# An antibody Fv against a bacterial monooxygenase

A lone arginine on a beta strand supplies the only positively charged side chain in a site otherwise made largely of acidic and nonpolar residues. The site belongs to the target, an antibiotic biosynthesis monooxygenase from Pseudomonadota. Every structure here is computed, and any effect on binding is a prediction rather than a measurement.

Target sequence: MTELTNIAFIRALPGKSLELGRELCALVTPTREEEGCIGYEVHQSGDDPDIWFLYENWRSAEDMEAHFDTPHFAAFSERAEMLVEGELTLHRFMRYSDVKVIEARGCAA

Starting Fv: VH: QVKLVQSGAEVKKPGASVKVSCKASGYLSLIDGIAWVRQAPGQGLEWIGEIDNANGDTNYAQKFQGRATMTADTSTSTVYMELSSLRSEDTAVYYCARLRLGIRSFDVWGQGTTVTVSS VL: DIQMTQSPSSLSASVGDRVTITCQASQDIFLDLNWYQQKPGKAPKLLIYYADALHSGVPSRFSGSGSGTDYTFTISSLQPEDIATYYCQQTDGGLSTFGGGTKVEIK

Backbone model:
């Protein structure tokens, strides 16, 4: 299984940023309880308070896909439809730092 | 559980347009979209493009730029794909599929819509 | 658009054989590769996503591997119900391209 980092950027509708932040924070505990969740962090932009960013670390792509099928994600998605402006942007990354550990598996940095 | 149901078969003349619908039953989330894929008789799968469920943003294969137009009606949970200036080579089964925008796997497929273009 | 070269275009194998299908992308696609099974008259069915992740309900005899431009799909022990055409799909960069397909038959 290959670890996966997912970065999500979300823009709140004008006047909805605090409410979006509360909904995002409500995801944190149930998401961290998922077996495949290595880390899950919510951030607000210091430059534009309407911009939020999620830093997510998953044990595998399978575990990330399972997260999107959970009741807590579905509940968030429904409530957030009225809070979000435009698209969510999702970016996938593979962890690059610990090259020595990855080297045992034949991976290149 | 999402299910995709497509509109019925179409017969068209060259130069006409066709509009195929894809209705989702069940929930489409903020990270879902609908992709369109076609398959000509005896041929492989060909990606046409996709539309994001959240805001209606579209991406099209270069081959279909200017001929394919995808739209969504969120009140009916229906996505449409319109293909204009039809040619005989556009004869195919047209599928819609749900994709997750992150990984973009197509995990739920409609039943397909046969479009026949003949003179 | 990224081009996908899938090979072979067809193959015949016996029940129990190991079957290998390859896809080569025209540029690095960073594990953004899926595999589908299609039986005649049916819509495609997702088997493998993100190069090596097994879709829910897919038998463990199906697997994927690879990186960069070179990806492999394997059936470890071919079964009669595995007769189908198999397609790879790249999804890098917000666009998508399918490979030409591999028709798998039983000898």
């Amino acid at each position: 299984m290959t670890e996966l980092t997912n970065i999500a950027f979300i823009r709140a509708l004008p006047g909805k940023s605090l409410e979006l932040g509360r909904e995002l924070c409500a995801l944190v505990t149930p998401t961290r309880e998922e077996e495949g969740c290595i880390g899950y962090e919510v951030h607000q932009s210091g430059d534009d308070p309407d911009i939020w960013f999620l830093y997510e670390n998953w044990r595998s792509a399978e575990d990330m896909e399972a997260h999107f099928d959970t009741p807590h994600f579905a509940a968030f998605s429904e409530r957030a439809e009225m809070l979000v402006e435009g698209e969510l942007t999702l970016h996938r990354f593979m962890r690059y730092s610990d090259v020595k550990v990855i080297e045992a598996r034949g991976c290149a940095a | 559980q999402v299910k995709l149901v497509q509109s019925g078969a179409e017969v068209k003349k060259p130069g006409a347009s066709v509009k195929v619908s894809c209705k989702a039953s069940g929930y489409l989330s903020l990270i879902d979209g609908i992709a369109w894929v076609r398959q000509a008789p005896g041929q492989g799968l060909e990606w046409i493009g996709e539309i994001d469920n959240a805001n209606g943003d579209t991406n099209y294969a270069q081959k279909f730029q200017g001929r394919a137009t995808m739209t969504a009606d969120t009140s009916t949970s229906t996505v449409y794909m319109e293909l204009s200036s039809l040619r005989s080579e556009d004869t195919a089964v047209y599928y819609c599929a749900r994709l997750r925008l992150g990984i973009r796997s197509f995990d739920v497929w409609g039943q397909g819509t046969t479009v026949t273009v003949s003179s | 658009d990224i081009q996908m070269t899938q090979s072979p275009s067809s193959l015949s194998a016996s029940v129990g054989d190991r079957v290998t299908i390859t896809c080569q992308a025209s540029q690095d696609i960073f594990l953004d590769l899926n595999w589908y099974q299609q039986k005649p008259g049916k819509a495609p069915k997702l088997l493998i996503y993100y190069a090596d992740a097994l879709h829910s309900g897919v038998p463990s005899r199906f697997s994927g591997s690879g990186s960069g431009t070179d990806y492999t799909f394997t059936i470890s022990s071919l079964q009669p119900e595995d007769i189908a055409t198999y397609y790879c799909q790249q999804t890098d960069g917000g666009l998508s391209t399918f490979g030409g397909g591999t028709k798998v038959e039983i000898k």

Binder residues carry H: for the heavy chain or L: for the light chain, numbered sequentially along each. Target residues have no prefix. Each candidate is built on the current lead and compared with it, beginning with the starting Fv.

## CDR-H1 and the helix around Ser77

The candidate H:Ser29Leu ranks far lower than the current lead. The serine only grazes Phe73 and Ser77, yet with leucine there is no reliable model of the complex. Such faint contacts do not explain the result, though the loop may have little room for a bulky side chain.

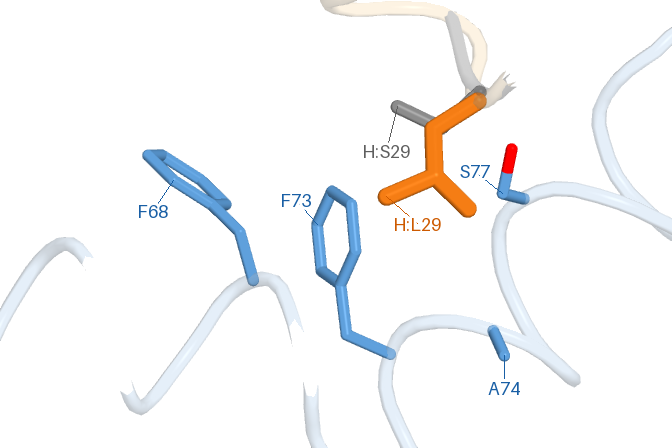
H:Ser29Leu beside Phe68, Phe73, Ala74 and Ser77, with the old side chain in gray, the new one in orange and target residues in blue. Each close-up shows one of several predicted models, with close polar atoms joined by dashes; the text goes by what most predictions agree on, which may be fewer bonds.

Next door, H:Leu30Ser is far inferior by the score. The leucine lies against Ala80, Glu81 and Leu88 while its backbone hydrogen-bonds to Ser77. With serine, the binding geometry becomes uncertain. Serine has the same backbone groups, so the missing hydrophobic bulk is the likelier cause.

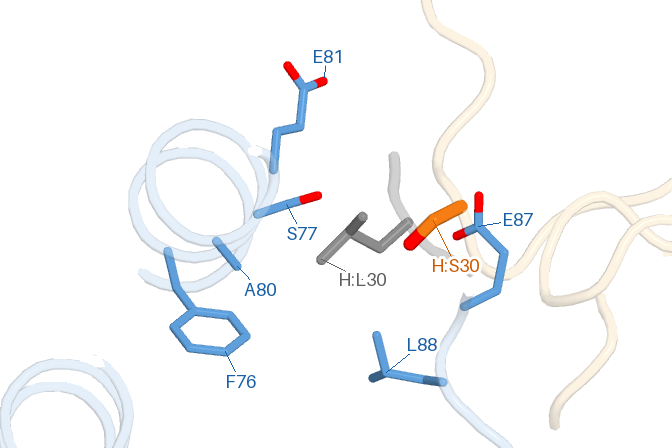
H:Leu30Ser among Phe76, Ser77, Ala80, Glu81 and Leu88.

## The light chain near Arg92 and Met94

With L:Leu31Pro, the candidate ranks much lower. This CDR-L1 leucine makes a nonpolar contact with Met94, and the proline version finds no dependable placement on the target. Proline is shorter and constrains the backbone, which could also disturb the neighboring salt bridge from L:Asp32 to Arg92.

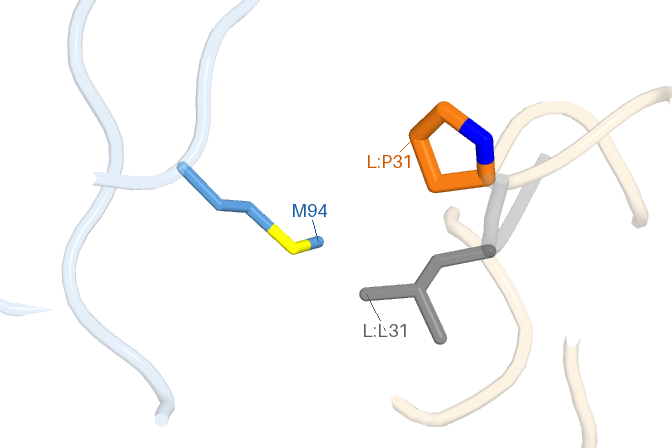
L:Leu31Pro next to Met94.

In CDR-L2, L:Tyr50Pro is inferior by the score, and by a wide margin. The tyrosine rests against Leu4, Ala61 and Arg92, whereas the edited complex cannot be modelled with confidence. Proline probably cannot replace that broad aromatic face, and it may distort the loop too.

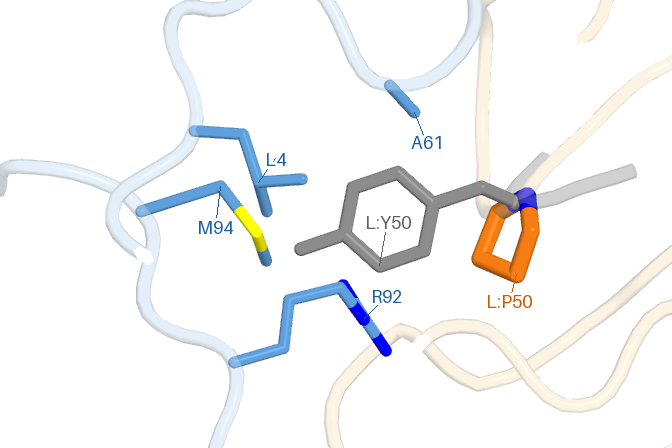
L:Tyr50Pro with Leu4, Ala61, Arg92 and Met94.

## CDR-H3 and its neighbors

The combination H:Ser29Pro/H:Arg100Ala/L:Leu31Asn ranks far lower. It stiffens CDR-H1, removes the charge that pairs H:Arg100 with Asp69, and puts a polar group where leucine meets Met94. No trustworthy pose emerges, and the damage cannot be assigned to any one edit.

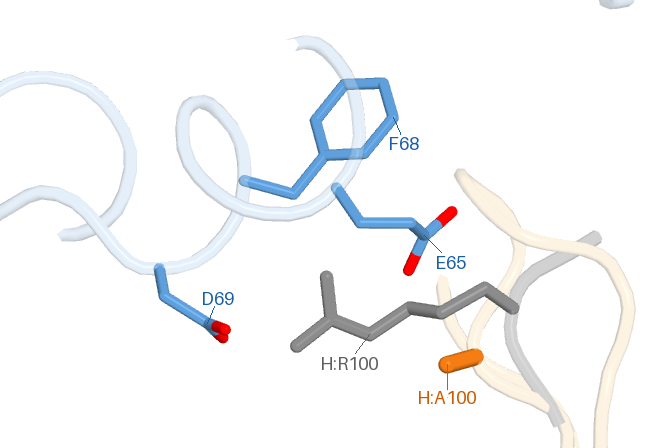
H:Arg100Ala near Glu65, Phe68 and Asp69, with the variant laid onto the earlier design's pose.

H:Ser29Ile/H:Ile103Leu/L:Asp32Glu also falls far lower in rank. In the current lead, H:Ile103 sits against Ala61, Met64 and Glu65, and L:Asp32 pairs with Arg92. Both replacements preserve the chemistry while changing shape or reach, but the complex is too uncertain to inspect. Added bulk at H:29 could be enough to account for this, although it is not isolated here.

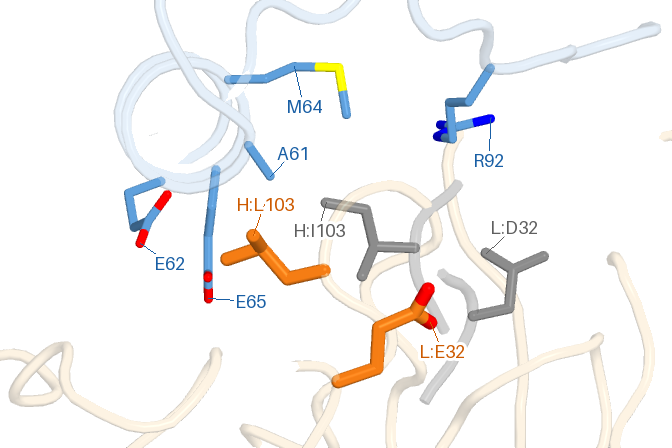
H:Ile103Leu and L:Asp32Glu with Ala61, Glu62, Met64, Glu65 and Arg92.

H:Ile103Phe is far superior by the score. Phenylalanine keeps the isoleucine's contacts with Ala61, Met64 and Glu65 and also reaches Leu4 and Arg92. The larger, flat ring appears to fill the space between helix and strands more completely, and aromatic rings generally sit well against arginine. This candidate becomes the current lead.

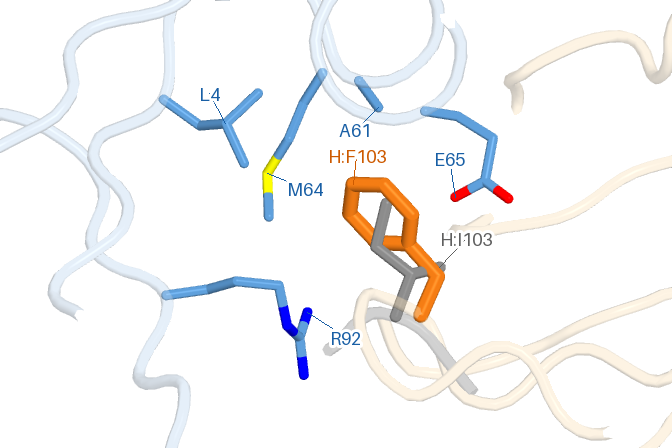
H:Ile103Phe among Leu4, Ala61, Met64, Glu65 and Arg92.

Further along the loop, H:Ser105Asn ranks about level with the current lead. Serine has no lasting contact with the target, while the longer asparagine hydrogen-bonds to Glu65. The bond may simply replace one that water would make. The edit is not kept at this stage.

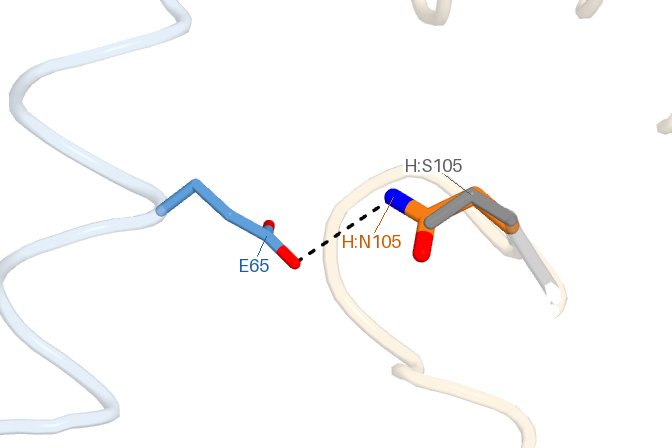
H:Ser105Asn beside Glu65.

For H:Leu30Asn/H:Gly102Arg/H:Phe103Arg, the rank is far lower. The edits remove the leucine's nonpolar packing, add a long side chain where the glycine backbone bonds to Arg92, and trade the phenyl ring for a charge. The model settles on no convincing arrangement. Two arginines near Arg92 could bring crowding and repulsion, but the loss of H:Leu30 is also suspect.

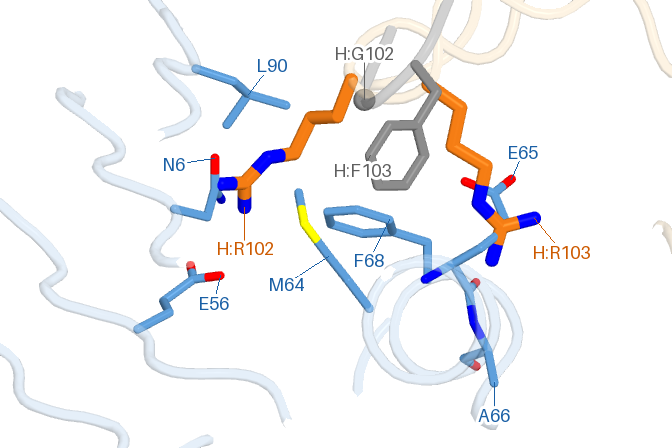
H:Gly102Arg and H:Phe103Arg near Met64, Glu65, Phe68 and Leu90, with the variant laid onto the earlier design's pose.

## The flanks of the interface

H:Ser29Gly/L:Tyr49Gly/L:Leu54Ile is inferior by the score. H:Gly29 still brushes Ser77, and L:Ile54 retains the backbone hydrogen bond to Glu62. The framework position L:49, however, loses its packing against Ala61, Glu62 and Glu65, and a salt bridge from H:Arg100 to Glu65 disappears. New contacts, L:Ala53 with Ala61 and L:His55 with Glu65, evidently do not compensate. The missing tyrosine ring is a plausible cause, though untested alone.

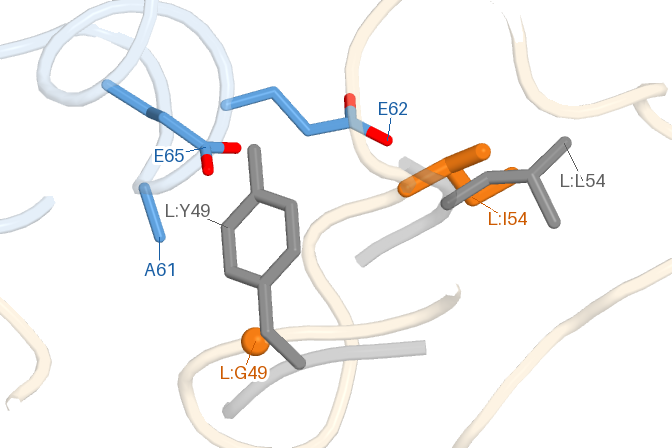
L:Tyr49Gly and L:Leu54Ile along Ala61, Glu62 and Glu65.

The candidate H:Ile31Thr/H:Asp57Lys/H:Ser105Asn ranks higher. Threonine keeps the isoleucine's contacts with Phe68 and Phe73 and adds Leu88 and Leu90, while H:Asn105 again bonds to Glu65. Neither aspartate nor lysine at H:57 touches the target consistently, but the aspartate lies near Glu87 in the starting model, so reversing its charge may help at a distance. The asparagine alone makes little difference, which points to the other edits or to the combination. All three pass into the current lead.

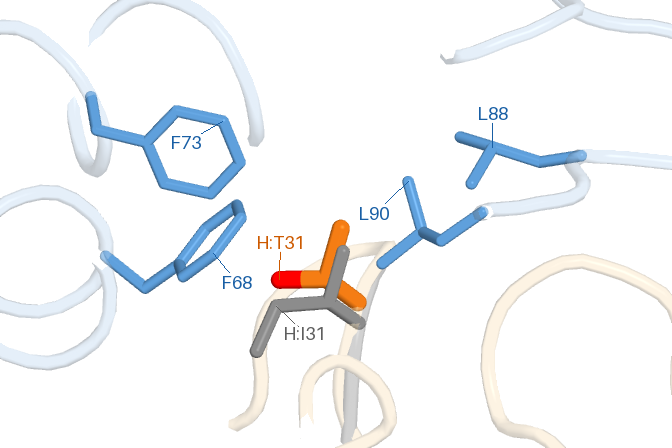
H:Ile31Thr facing Phe68, Phe73, Leu88 and Leu90.

H:Leu30Ile leaves the rank essentially unchanged. Isoleucine preserves the backbone bond to Ser77 and the packing against Ser77 and Glu81, exchanging Ala80 for Phe76 and Leu88. Given the serine result, hydrophobic bulk seems to matter more here than exact branching. The current lead keeps leucine.

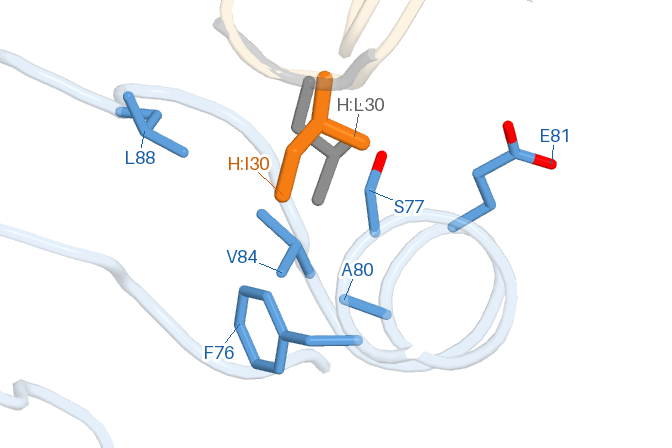
H:Leu30Ile among Phe76, Ser77, Ala80, Glu81 and Leu88.

By the score, H:Ser29Asn/H:Arg100Ser/L:Tyr50Leu is markedly inferior. H:Asn29 bonds to the backbone of Phe68 and presses against Phe73 and Ser77, while L:Tyr49 and L:His55 gain hydrogen bonds to the helix carrying Glu65. However, H:Ser100 has no link to Asp69, and L:Leu50 keeps Arg92 but loses Ala61. H:Gly102 and H:Phe103 both let go of Arg92, and H:Asn105 releases Glu65. The new bonds apparently cannot offset a loosened CDR-H3, whichever edit causes it.

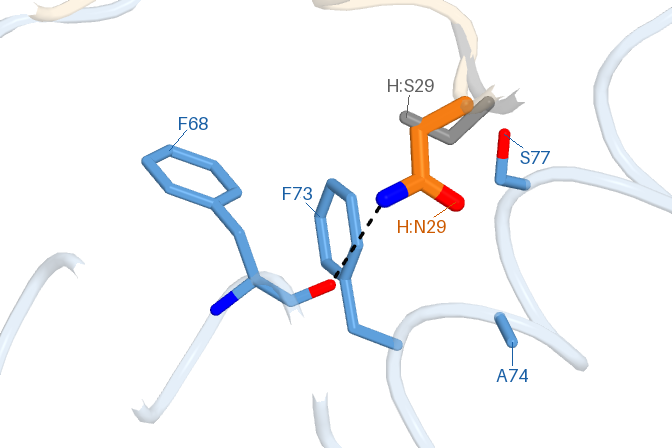
H:Ser29Asn with Phe68, Phe73, Ala74 and Ser77.

## The CDR-H3 tip and CDR-H2

H:Phe103Tyr ranks much lower. The ring still meets Ala61, Met64 and Arg92 but loses Leu4 and Glu65, and the distant H:Asn55 loses its hydrogen bond to the Gly86 backbone. H:Tyr27 gains packing against Glu81, and H:Asp107 no longer sits near the like charge of Glu65, but neither rescues the candidate. The added hydroxyl probably fits poorly in this snug space and shifts the pose.

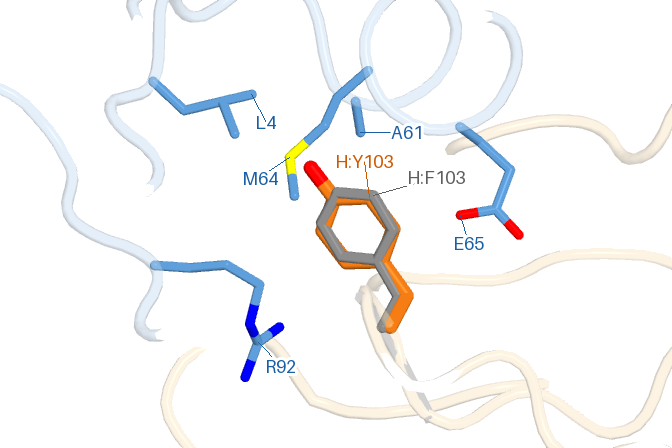
H:Phe103Tyr among Leu4, Ala61, Met64, Glu65 and Arg92.

H:Asn55Ser is superior by the score. The asparagine touches Gly86 and bonds to its backbone; serine gives up that bond but lies against both Gly86 and Glu87. H:Lys57 now packs against Glu87 and forms a salt bridge with it, although H:Thr31 loses Leu90. The smaller side chain may let CDR-H2 settle where the lysine can reach its partner. The edit is carried forward.

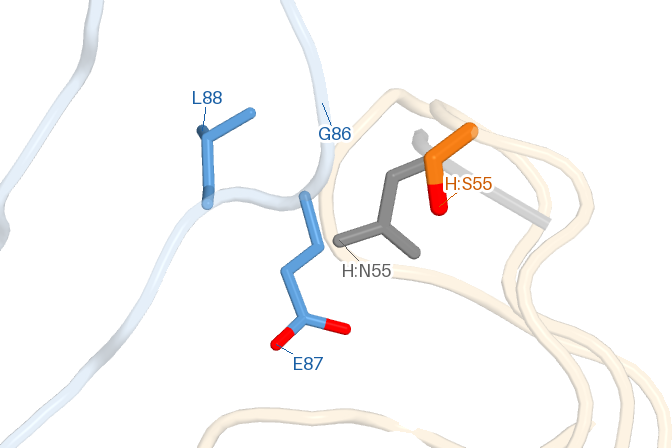
H:Asn55Ser beside Gly86, Glu87 and Leu88.

## The assembled interface

The best design overall carries H:Ile31Thr/H:Asn55Ser/H:Asp57Lys/H:Ile103Phe/H:Ser105Asn, with the light chain unchanged. It ranks far higher than the starting Fv, and its interface is predicted with confidence.

Final Fv: VH: QVKLVQSGAEVKKPGASVKVSCKASGYLSLTDGIAWVRQAPGQGLEWIGEIDNASGKTNYAQKFQGRATMTADTSTSTVYMELSSLRSEDTAVYYCARLRLGFRNFDVWGQGTTVTVSS VL: DIQMTQSPSSLSASVGDRVTITCQASQDIFLDLNWYQQKPGKAPKLLIYYADALHSGVPSRFSGSGSGTDYTFTISSLQPEDIATYYCQQTDGGLSTFGGGTKVEIK

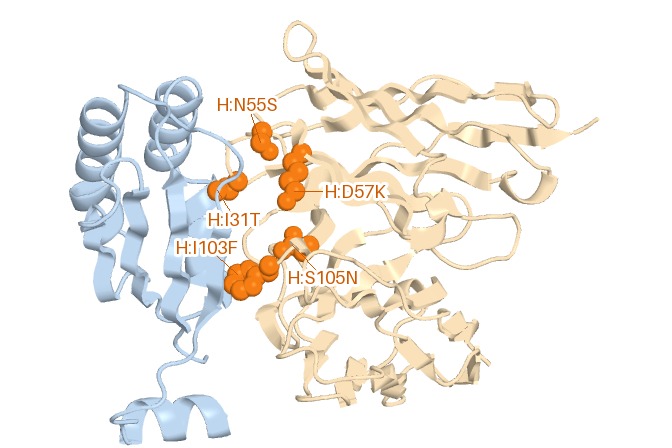
The whole final complex, with the target in pale blue, the binder in pale orange and side chains that differ from the start as orange spheres.

## What the target wants from a binder

At the center, the predictions favor phenylalanine at H:103, spanning Leu4, Ala61, Met64, Glu65 and Arg92. Beside it, H:Gly102 bonds to Arg92 through its backbone, and L:Tyr49 and L:Tyr50 provide aromatic faces along the target helix and strand. CDR-H1 does best with leucine or isoleucine at H:30 and serine retained at H:29. Threonine is compatible with Phe68 and Phe73 at H:31, and the unedited H:Tyr27 hydrogen-bonds to Ser77 and Glu81.

The favored design also matches charges: L:Asp32 with Arg92, H:Arg100 with Asp69, and H:Lys57 with Glu87, apparently helped by a small serine at H:55. These charged positions are edited only in combinations, so their individual worth is uncertain.

The predictions argue against leucine at H:29, serine at H:30, tyrosine at H:103, and proline at L:31 or L:50. An extra hydrogen bond is not enough by itself to raise predicted binding, and close nonpolar packing with complementary charges is the better guide on this surface.